# Substitutions at the interface between a nanobody and a cupin domain

The surface covered by the nanobody consisted of β-strands and adjoining loops, with aromatic and aliphatic side chains lying close to charged ones. It belonged to an (S)-ureidoglycine aminohydrolase cupin domain-containing protein from Alphaproteobacteria.

Target sequence: MSTPHWPKASAVELEDWGAGSNTLAGSPRASGKVLAQNPDGSSECGLWACTPGTRKVTFGADEFCHFLSGRGSYVHDDGEEIAVEADTLVFFPAGWTGISIITQTLTKAFMCR

Starting nanobody (VHH): QWQLVESGGGLVQAGGSLRLSCTASGFTLSDYSMGWYRQTAGNEREWVAFINSGGNTYYADSVKGRFTISRDNAKNTVYLQMNSLKPEDTAVYYCAATRSLIPRLDEDYYPYWGQGTPVTVSS

In silico complex, binder last:
């Protein structure tokens, strides 16, 4: 077994994941790549990026995020606001629902289960 | 080159059943997890069901016990059996494919989408 690794996250080519019906403002467009998964599907990690705009978001699984670049905020339905930028860490528990407001193309590494 | 095509939608009375199909071409569906979403006019797509490439199934609370997702990898097809249909199930139903093995409610994790099949449930 070889250990999956990527020496530079910024060199990973991302797949177009498109725009969605969850767009509230602007024309945000997501891209990303699932990098590794355990065999039973209970966890996975990857990279994600999204261009500026506002979207409704729902986290369906616990997700640990390390934001790599860009700028934005996540506003929970209860009013909590989380500002994000390079080197911000966030743990979004499953069921977290709110909006994302992206002002500069936002990128993250994530792991979810 | 890739394509997902839904079929099986239509008009049905409340309490009835429909079976939706989603057939893939241009890629091998057995390597992917599949989700079903539904959308009413003016709203975002709502997640309905998910089957991962290993065969594990997951359902939204609103359809649990009434809908069943399944796959036939030999036919490159995923099904959604919808029983005990209610008027609130009226929507356009979309299938989508992802490499993720974990249910993704956020639709931007799905690079491949079908065109949708309308379902109308009359009272």
């Amino acid at each position: 077994m070889s250990t999956p690794h990527w020496p530079k996250a910024s060199a990973v080519e991302l797949e177009d994941w498109g725009a969605g019906s969850n767009t509230l403002a602007g024309s945000p467009r997501a891209s990303g790549k699932v990098l590794a998964q355990n065999p039973d599907g209970s966890s996975e990690c990857g990279l994600w990026a999204c261009t500026p705009g506002t979207r409704k978001v729902t986290f369906g699984a616990d997700e640990f995020c390390h934001f790599l670049s860009g700028r934005g905020s996540y506003v929970h339905d209860d009013g909590e606001e989380i500002a994000v930028e390079a080197d911000t860490l966030v743990f979004f528990p499953a069921g977290w629902t709110g909006i994302s407001i992206i002002t500069q193309t936002l990128t993250k590494a994530f792991m979810c289960r | 080159q890739w394509q997902l095509v839904e079929s099986g939608g239509g008009l049905v009375q409340a309490g009835g059943s429909l079976r939706l199909s989603c057939t893939a071409s241009g890629f091998t569906l057995s390597d992917y997890s599949m989700g079903w979403y539904r959308q009413t006019a003016g709203n975002e797509r709502e997640w309905v069901a998910f089957i991962n490439s290993g065969g594990n199934t997951y359902y939204a609370d609103s359809v649990k016990g009434r809908f069943t997702i399944s796959r036939d990898n030999a036919k490159n097809t995923v099904y959604l059996q919808m029983n005990s249909l209610k008027p609130e199930d009226t929507a356009v139903y979309y299938c989508a494919a992802t490499r993720s093995l974990i249910p993704r409610l956020d639709e931007d994790y799905y690079p491949y989408w079908g065109q949708g099949t309308p379902v109308t449930v009359s009272s």

The starting design engaged this surface mainly through CDR3, with support from framework residues Glu44 and Arg45. Numbering is sequential along each chain and follows no antibody scheme; residues belong to the binder unless marked as the target's. All structures were modelled, and every binding outcome was predicted from them rather than measured. Each trial was made on the best design so far, called the current lead.

## 1. Glu107Ser

The first substitution, Glu107Ser, was predicted to hurt binding and was not kept. In CDR3, Glu107 had rested against target Gly20 and Ser21, hydrogen bonding to both the backbone and the side chain of the latter. Serine retained only the backbone bond, probably because it was too short to cover this loop.

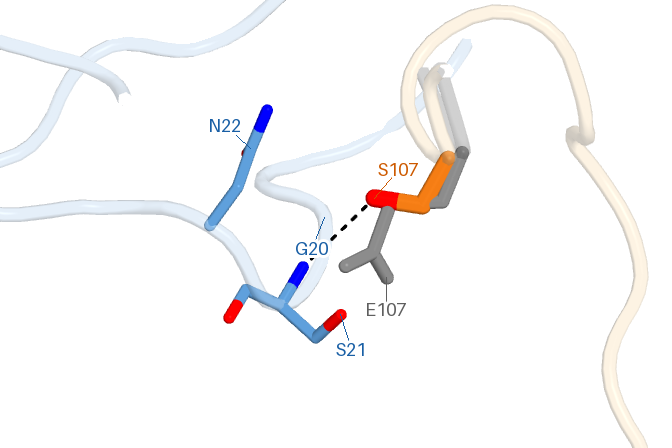
Glu107Ser beside target Gly20, Ser21 and Asn22, with the old side chain in gray, the new one in orange and target residues in blue. Only one of the repeated predictions is pictured each time, with dashes for its possible hydrogen bonds; the text goes by what most predictions agree on, which may be fewer bonds.

## 2. Ser100Leu

Carrying Ser100Leu, the binder was predicted to attach far more firmly, and it became the current lead. This CDR3 serine had hydrogen bonded to target Glu44, whereas leucine packed against target Trp17, Val34, Glu44 and Phe110. Ile102 also gained a backbone hydrogen bond to target Glu44. Burial of a largely hydrophobic patch apparently outweighed the losses, which included the salt bridge from Arg104 to target Glu63.

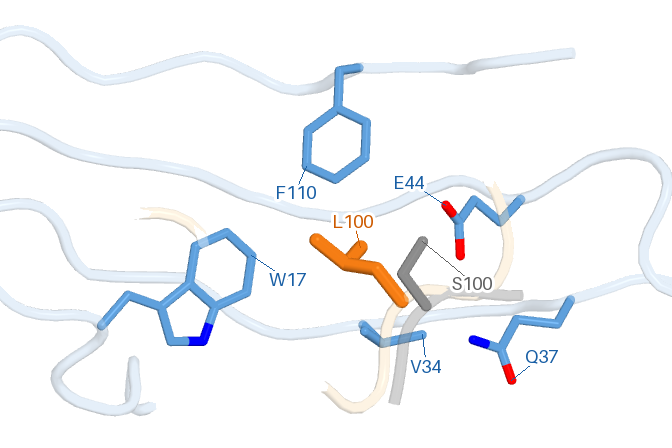
Ser100Leu among target Trp17, Val34, Glu44 and Phe110.

## 3. Ser53Arg

In silico, Ser53Arg left affinity about the same, and the current lead stood. Ser53, in CDR2, had made no stable contact, while arginine reached target Gln37 with a hydrogen bond. The cost of ordering a long, flexible side chain may have cancelled that gain.

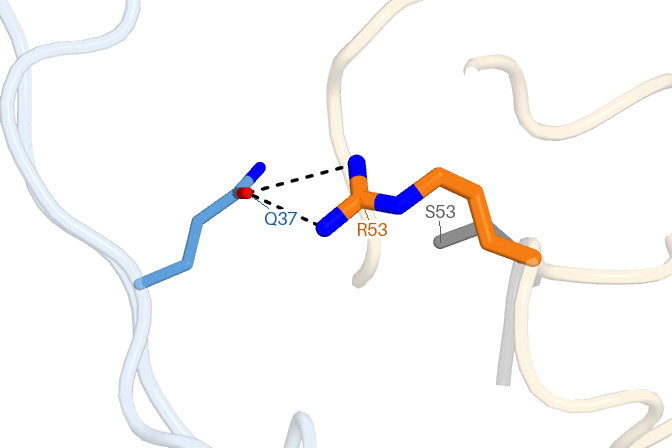
Ser53Arg with target Gln37.

## 4. Leu100Phe

In terms of predicted binding, Leu100Phe made the binder inferior to the current lead. Phenylalanine touched the same target residues as leucine, but the salt bridge of Arg104 moved from target Glu44 to target Glu63. The larger, rigid ring may have crowded the neighbouring charges, and leucine was retained.

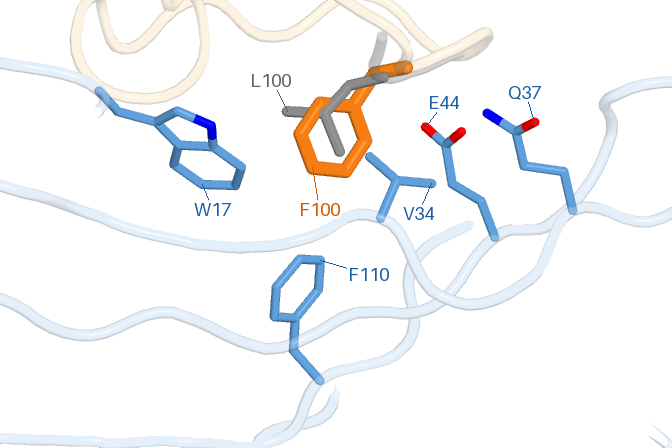
Leu100Phe among target Trp17, Val34, Glu44 and Phe110.

## 5. Leu101Thr/Pro103Val

What Leu101Thr/Pro103Val did was boost predicted binding, and both CDR3 substitutions were carried forward. Threonine gave up leucine's packing against target Gln37 and Gly41, but kept the backbone hydrogen bond to target Glu44 and added a side-chain bond to it. Valine reached target Gly60, where proline had lacked a lasting contact. Either change could have supplied the benefit.

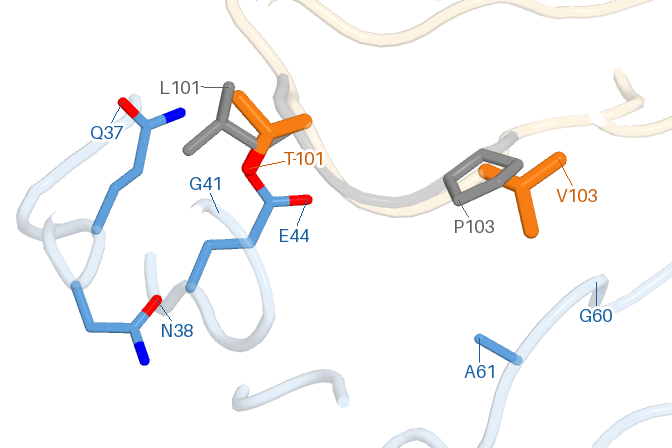
Leu101Thr/Pro103Val with target Gln37, Gly41, Glu44 and Gly60.

## 6. Asp106Thr

After Asp106Thr, modelled binding deteriorated, so aspartate stayed. In the current lead, this CDR3 residue lay against target Val57 and hydrogen bonded to the backbone of target Thr58. Threonine preserved the bond but lost the packing. It also removed a negative charge near target Arg55 and Lys56, which may have weakened electrostatic attraction.

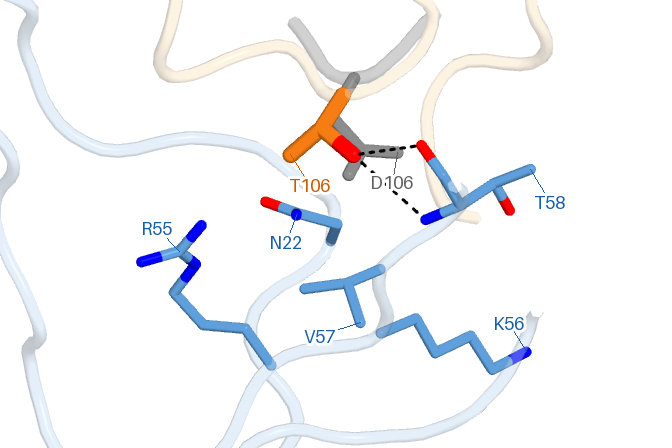
Asp106Thr beside target Arg55, Lys56, Val57 and Thr58.

## 7. Arg104Tyr

The next substitution, Arg104Tyr, was predicted to hurt binding severely and was discarded. The salt bridge from this CDR3 arginine to target Glu44 gave way to a hydrogen bond, with the ring lying against target Glu44 and Cys112. Ile102 and Val103 also lost some packing. A neutral ring seemed a poor replacement for a positive charge at this acidic site.

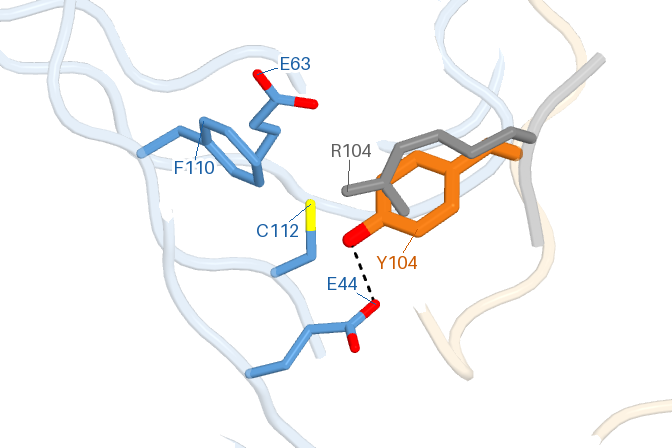
Arg104Tyr among target Glu44, Glu63, Phe110 and Cys112.

## 8. Arg99His/Glu107Asp

With Arg99His/Glu107Asp, the binder was expected to attach about as firmly as before, and neither substitution was adopted. CDR3 position 99 bonded to target Gln37 through its backbone, which histidine could do equally well. Aspartate reproduced glutamate's contacts with target Gly20 and Ser21, suggesting that a shorter carboxylate sufficed where serine had not.

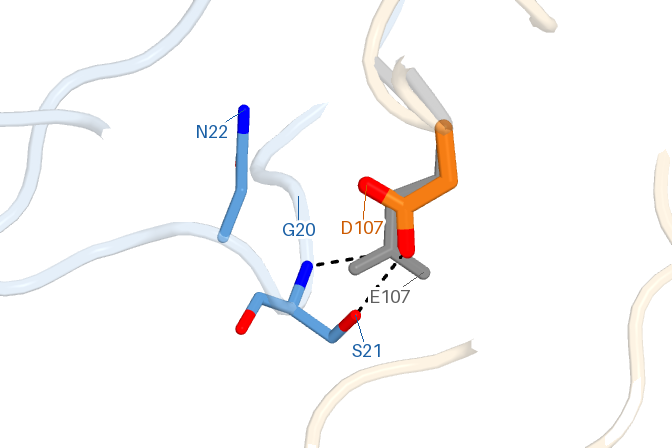
Glu107Asp beside target Gly20, Ser21 and Asn22.

## 9. Thr101His/Leu105Ile

In silico, Thr101His/Leu105Ile raised affinity, and this design became the current lead. Histidine exchanged threonine's side-chain bond to target Glu44 for packing against target Gln37, while the backbone bond persisted. Further along CDR3, isoleucine kept leucine's contact with target Thr58 and extended to target Gly60. Closer packing was a plausible cause, although the contributions could not be separated.

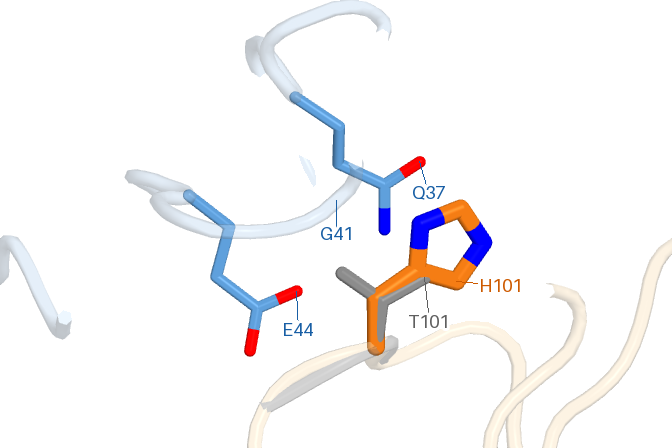
Thr101His with target Gln37, Gly41 and Glu44.

## 10. Arg104His

As to predicted binding, Arg104His left the binder far inferior to the current lead, and it was dropped. Histidine formed a hydrogen bond to target Glu44 in place of the salt bridge. Being shorter and mostly uncharged, it probably could not complement the acid as arginine had.

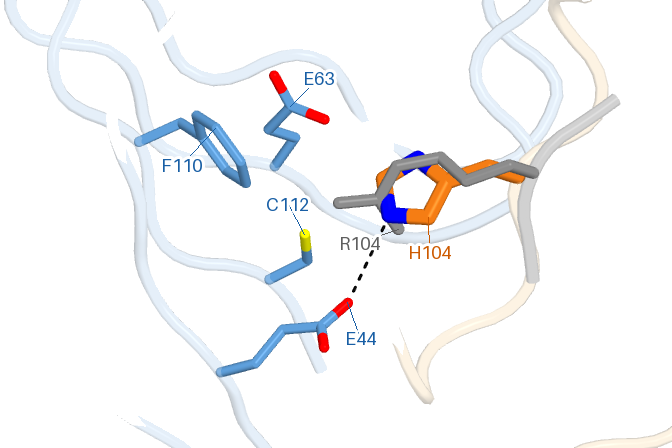
Arg104His among target Glu44, Glu63, Phe110 and Cys112.

## 11. Asp106Thr

The effect of Asp106Thr, repeated on the newer lead, was to reduce predicted binding, and it was again set aside. This time threonine kept both the packing against target Val57 and the bond to the backbone of target Thr58. Loss of charge therefore fitted both results better than loss of that packing.

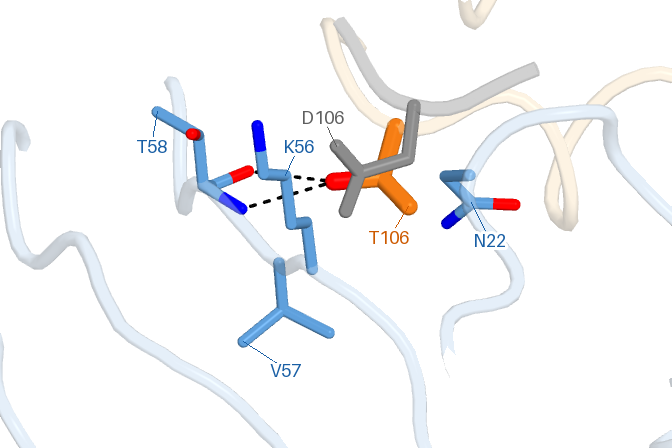
Asp106Thr beside target Asn22, Lys56, Val57 and Thr58.

## 12. Leu100Arg/Pro111Glu

Following Leu100Arg/Pro111Glu, computed binding deteriorated sharply, and the pair was rejected. Leu100 had occupied the hydrophobic patch, and Pro111, also in CDR3, had leaned on target Trp17. The variant could not be placed reliably on the target, so its contacts were unknown. Introducing charges against nonpolar surface was a possible cause.

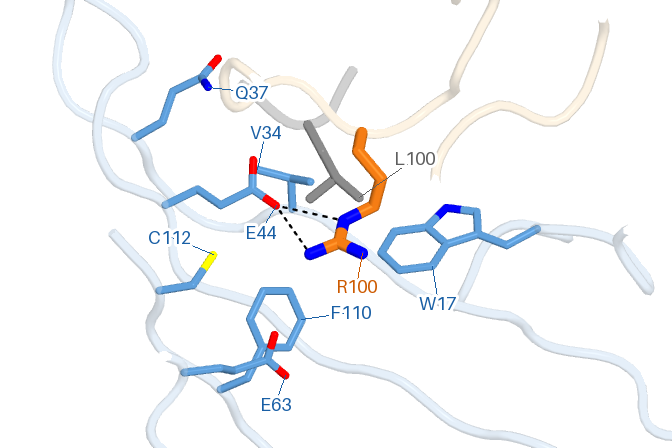
Leu100Arg with target Trp17, Val34, Glu44 and Phe110.

## 13. Asn52Met/Tyr110Phe

The pair Asn52Met/Tyr110Phe was predicted to hurt binding greatly and was not retained. Before and after substitution, position 52 in CDR2 only grazed target Gly41, as position 110 in CDR3 did target Trp17. Asp108 lost its contact with target Ala19, but that had also happened without penalty in trial 8. The contacts did not explain this result.

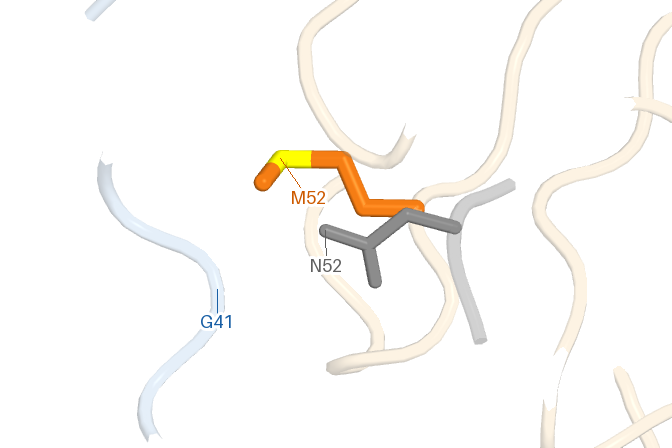
Asn52Met with target Gly41.

## 14. Ile102Val

Carrying Ile102Val, the binder was predicted to attach with similar firmness, and isoleucine remained. The smaller CDR3 residue lost contact with target Ser42 but still met target Ser43, Glu44, Cys112 and Arg113, with its backbone hydrogen bond intact. Either β-branched hydrophobic side chain appeared adequate.

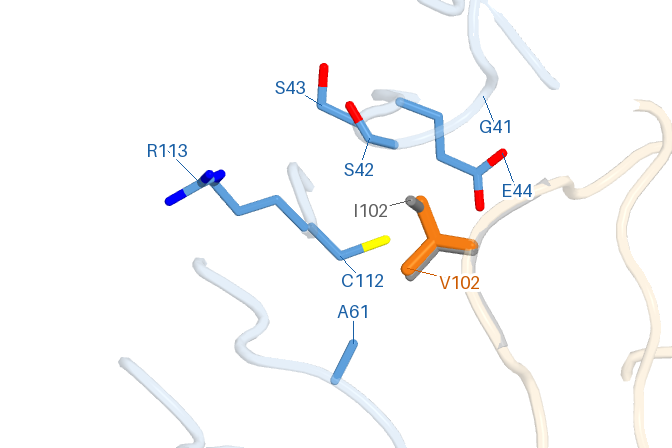
Ile102Val among target Ser42, Ser43, Glu44, Cys112 and Arg113.

## 15. Ile105Arg

In silico, Ile105Arg lowered affinity, leaving the current lead in place. Arginine maintained the contact with target Thr58 but lost that with target Gly60, and it found no salt bridge. A compact nonpolar side chain probably suited this uncharged spot better.

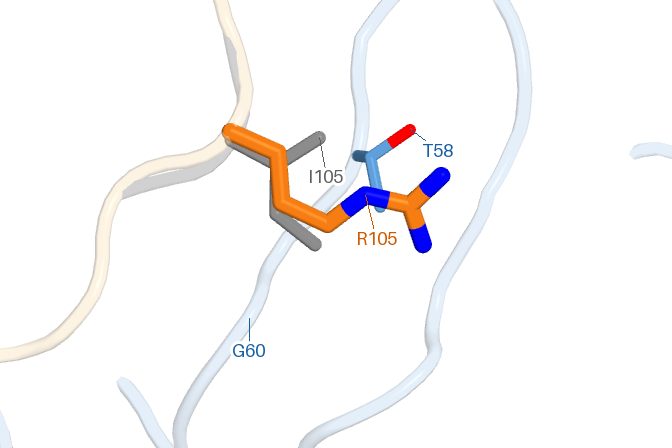
Ile105Arg beside target Thr58 and Gly60.

## 16. Asn52Ser/Arg104Tyr

In terms of modelled binding, Asn52Ser/Arg104Tyr fell far below the current lead and was discarded. Serine lost asparagine's marginal contact with target Gly41. Tyrosine again replaced the salt bridge to target Glu44 with a hydrogen bond and packing. Given trial 7, the tyrosine could account for the decline, leaving the effect of serine unresolved.

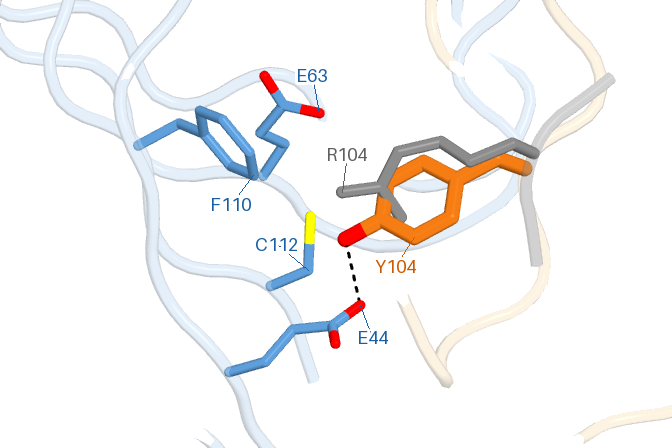
Arg104Tyr with target Glu44, Glu63, Phe110 and Cys112.

## 17. Leu100Ser/His101Val

What Leu100Ser/His101Val did was reduce predicted binding, so neither substitution was kept. Serine traded the hydrophobic packing for a hydrogen bond to target Glu44, and Ile102 lost its backbone bond to that residue. Valine preserved histidine's contacts and added target Gly41. Together with trial 2, this pointed to position 100 as the likelier cause.

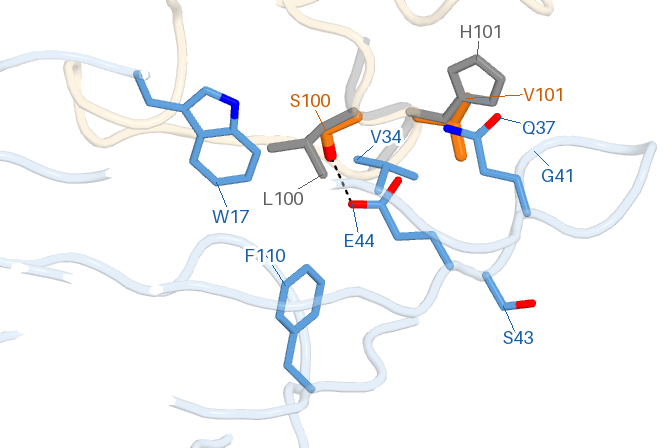
Leu100Ser/His101Val among target Trp17, Val34, Gln37, Gly41, Glu44 and Phe110.

## 18. Ile102Lys/Asp106His

After Ile102Lys/Asp106His, predicted binding deteriorated steeply, and the current lead stood. Lysine kept most of isoleucine's contacts but lost target Ser43 and brought a positive charge beside target Arg113. Histidine still touched target Val57, yet lacked aspartate's charge and its bond to the backbone of target Thr58. Either substitution, or both, may have been responsible.

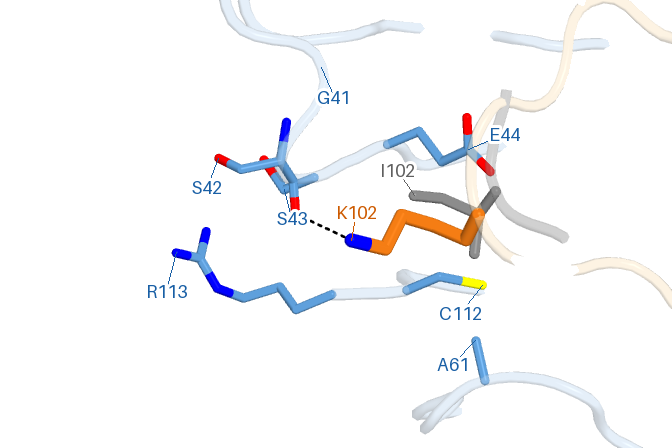
Ile102Lys among target Ser42, Ser43, Glu44, Cys112 and Arg113.

## 19. Arg104Phe/Ile105Leu

The combination Arg104Phe/Ile105Leu was predicted to hurt binding severely and was rejected. Phenylalanine lost the salt bridge to target Glu44 and made no persistent contact, while Val103 and Asp106 also disengaged. Leucine met target Thr58 and Gly60 as isoleucine had, so removal of the arginine was the more probable cause.

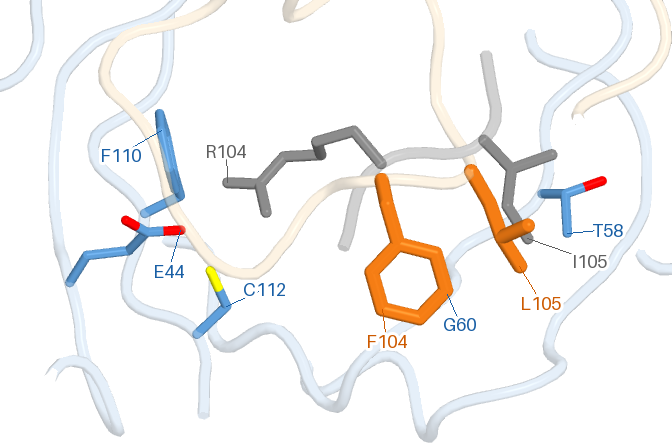
Arg104Phe/Ile105Leu with target Glu44, Thr58, Gly60, Phe110 and Cys112.

## The final design and the preferences of the target

The best design came from trial 9. It differed from the start by Ser100Leu/Leu101His/Pro103Val/Leu105Ile and was predicted to bind far better.

Final sequence: QWQLVESGGGLVQAGGSLRLSCTASGFTLSDYSMGWYRQTAGNEREWVAFINSGGNTYYADSVKGRFTISRDNAKNTVYLQMNSLKPEDTAVYYCAATRLHIVRIDEDYYPYWGQGTPVTVSS

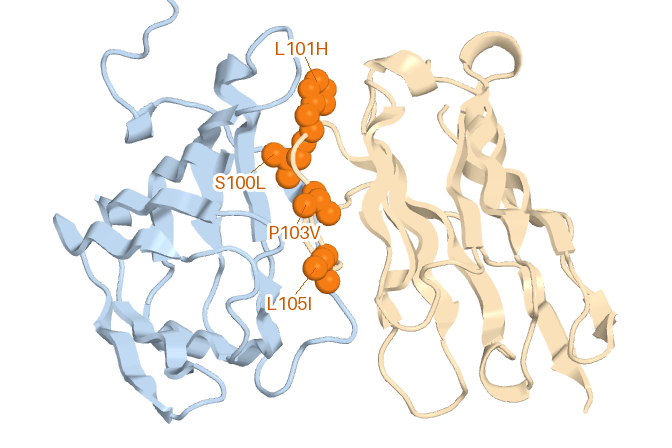
The final complex, with the target in pale blue, the binder in pale orange and the side chains that differ from the start as orange spheres.

The predictions favored an interface carried by CDR3, above all by leucine at position 100 against target Trp17, Val34 and Phe110, and by arginine at 104 paired with target Glu44. Around these, they favored isoleucine or valine at 102, aspartate at 106, and either acidic residue at 107 against target Gly20 and Ser21. Val103 and Ile105 covered target Gly60, although each arrived in a paired substitution. Position 101 kept its backbone bond to target Glu44 with every side chain tried.

The predictions disfavored serine or phenylalanine at 100, replacement of Arg104 by a ring, arginine at 105, and loss of the acid at 106 or 107. On the less direct evidence of paired substitutions, they also argued against charges at the hydrophobic positions 100, 102 and 111, and against combining methionine at 52 with phenylalanine at 110.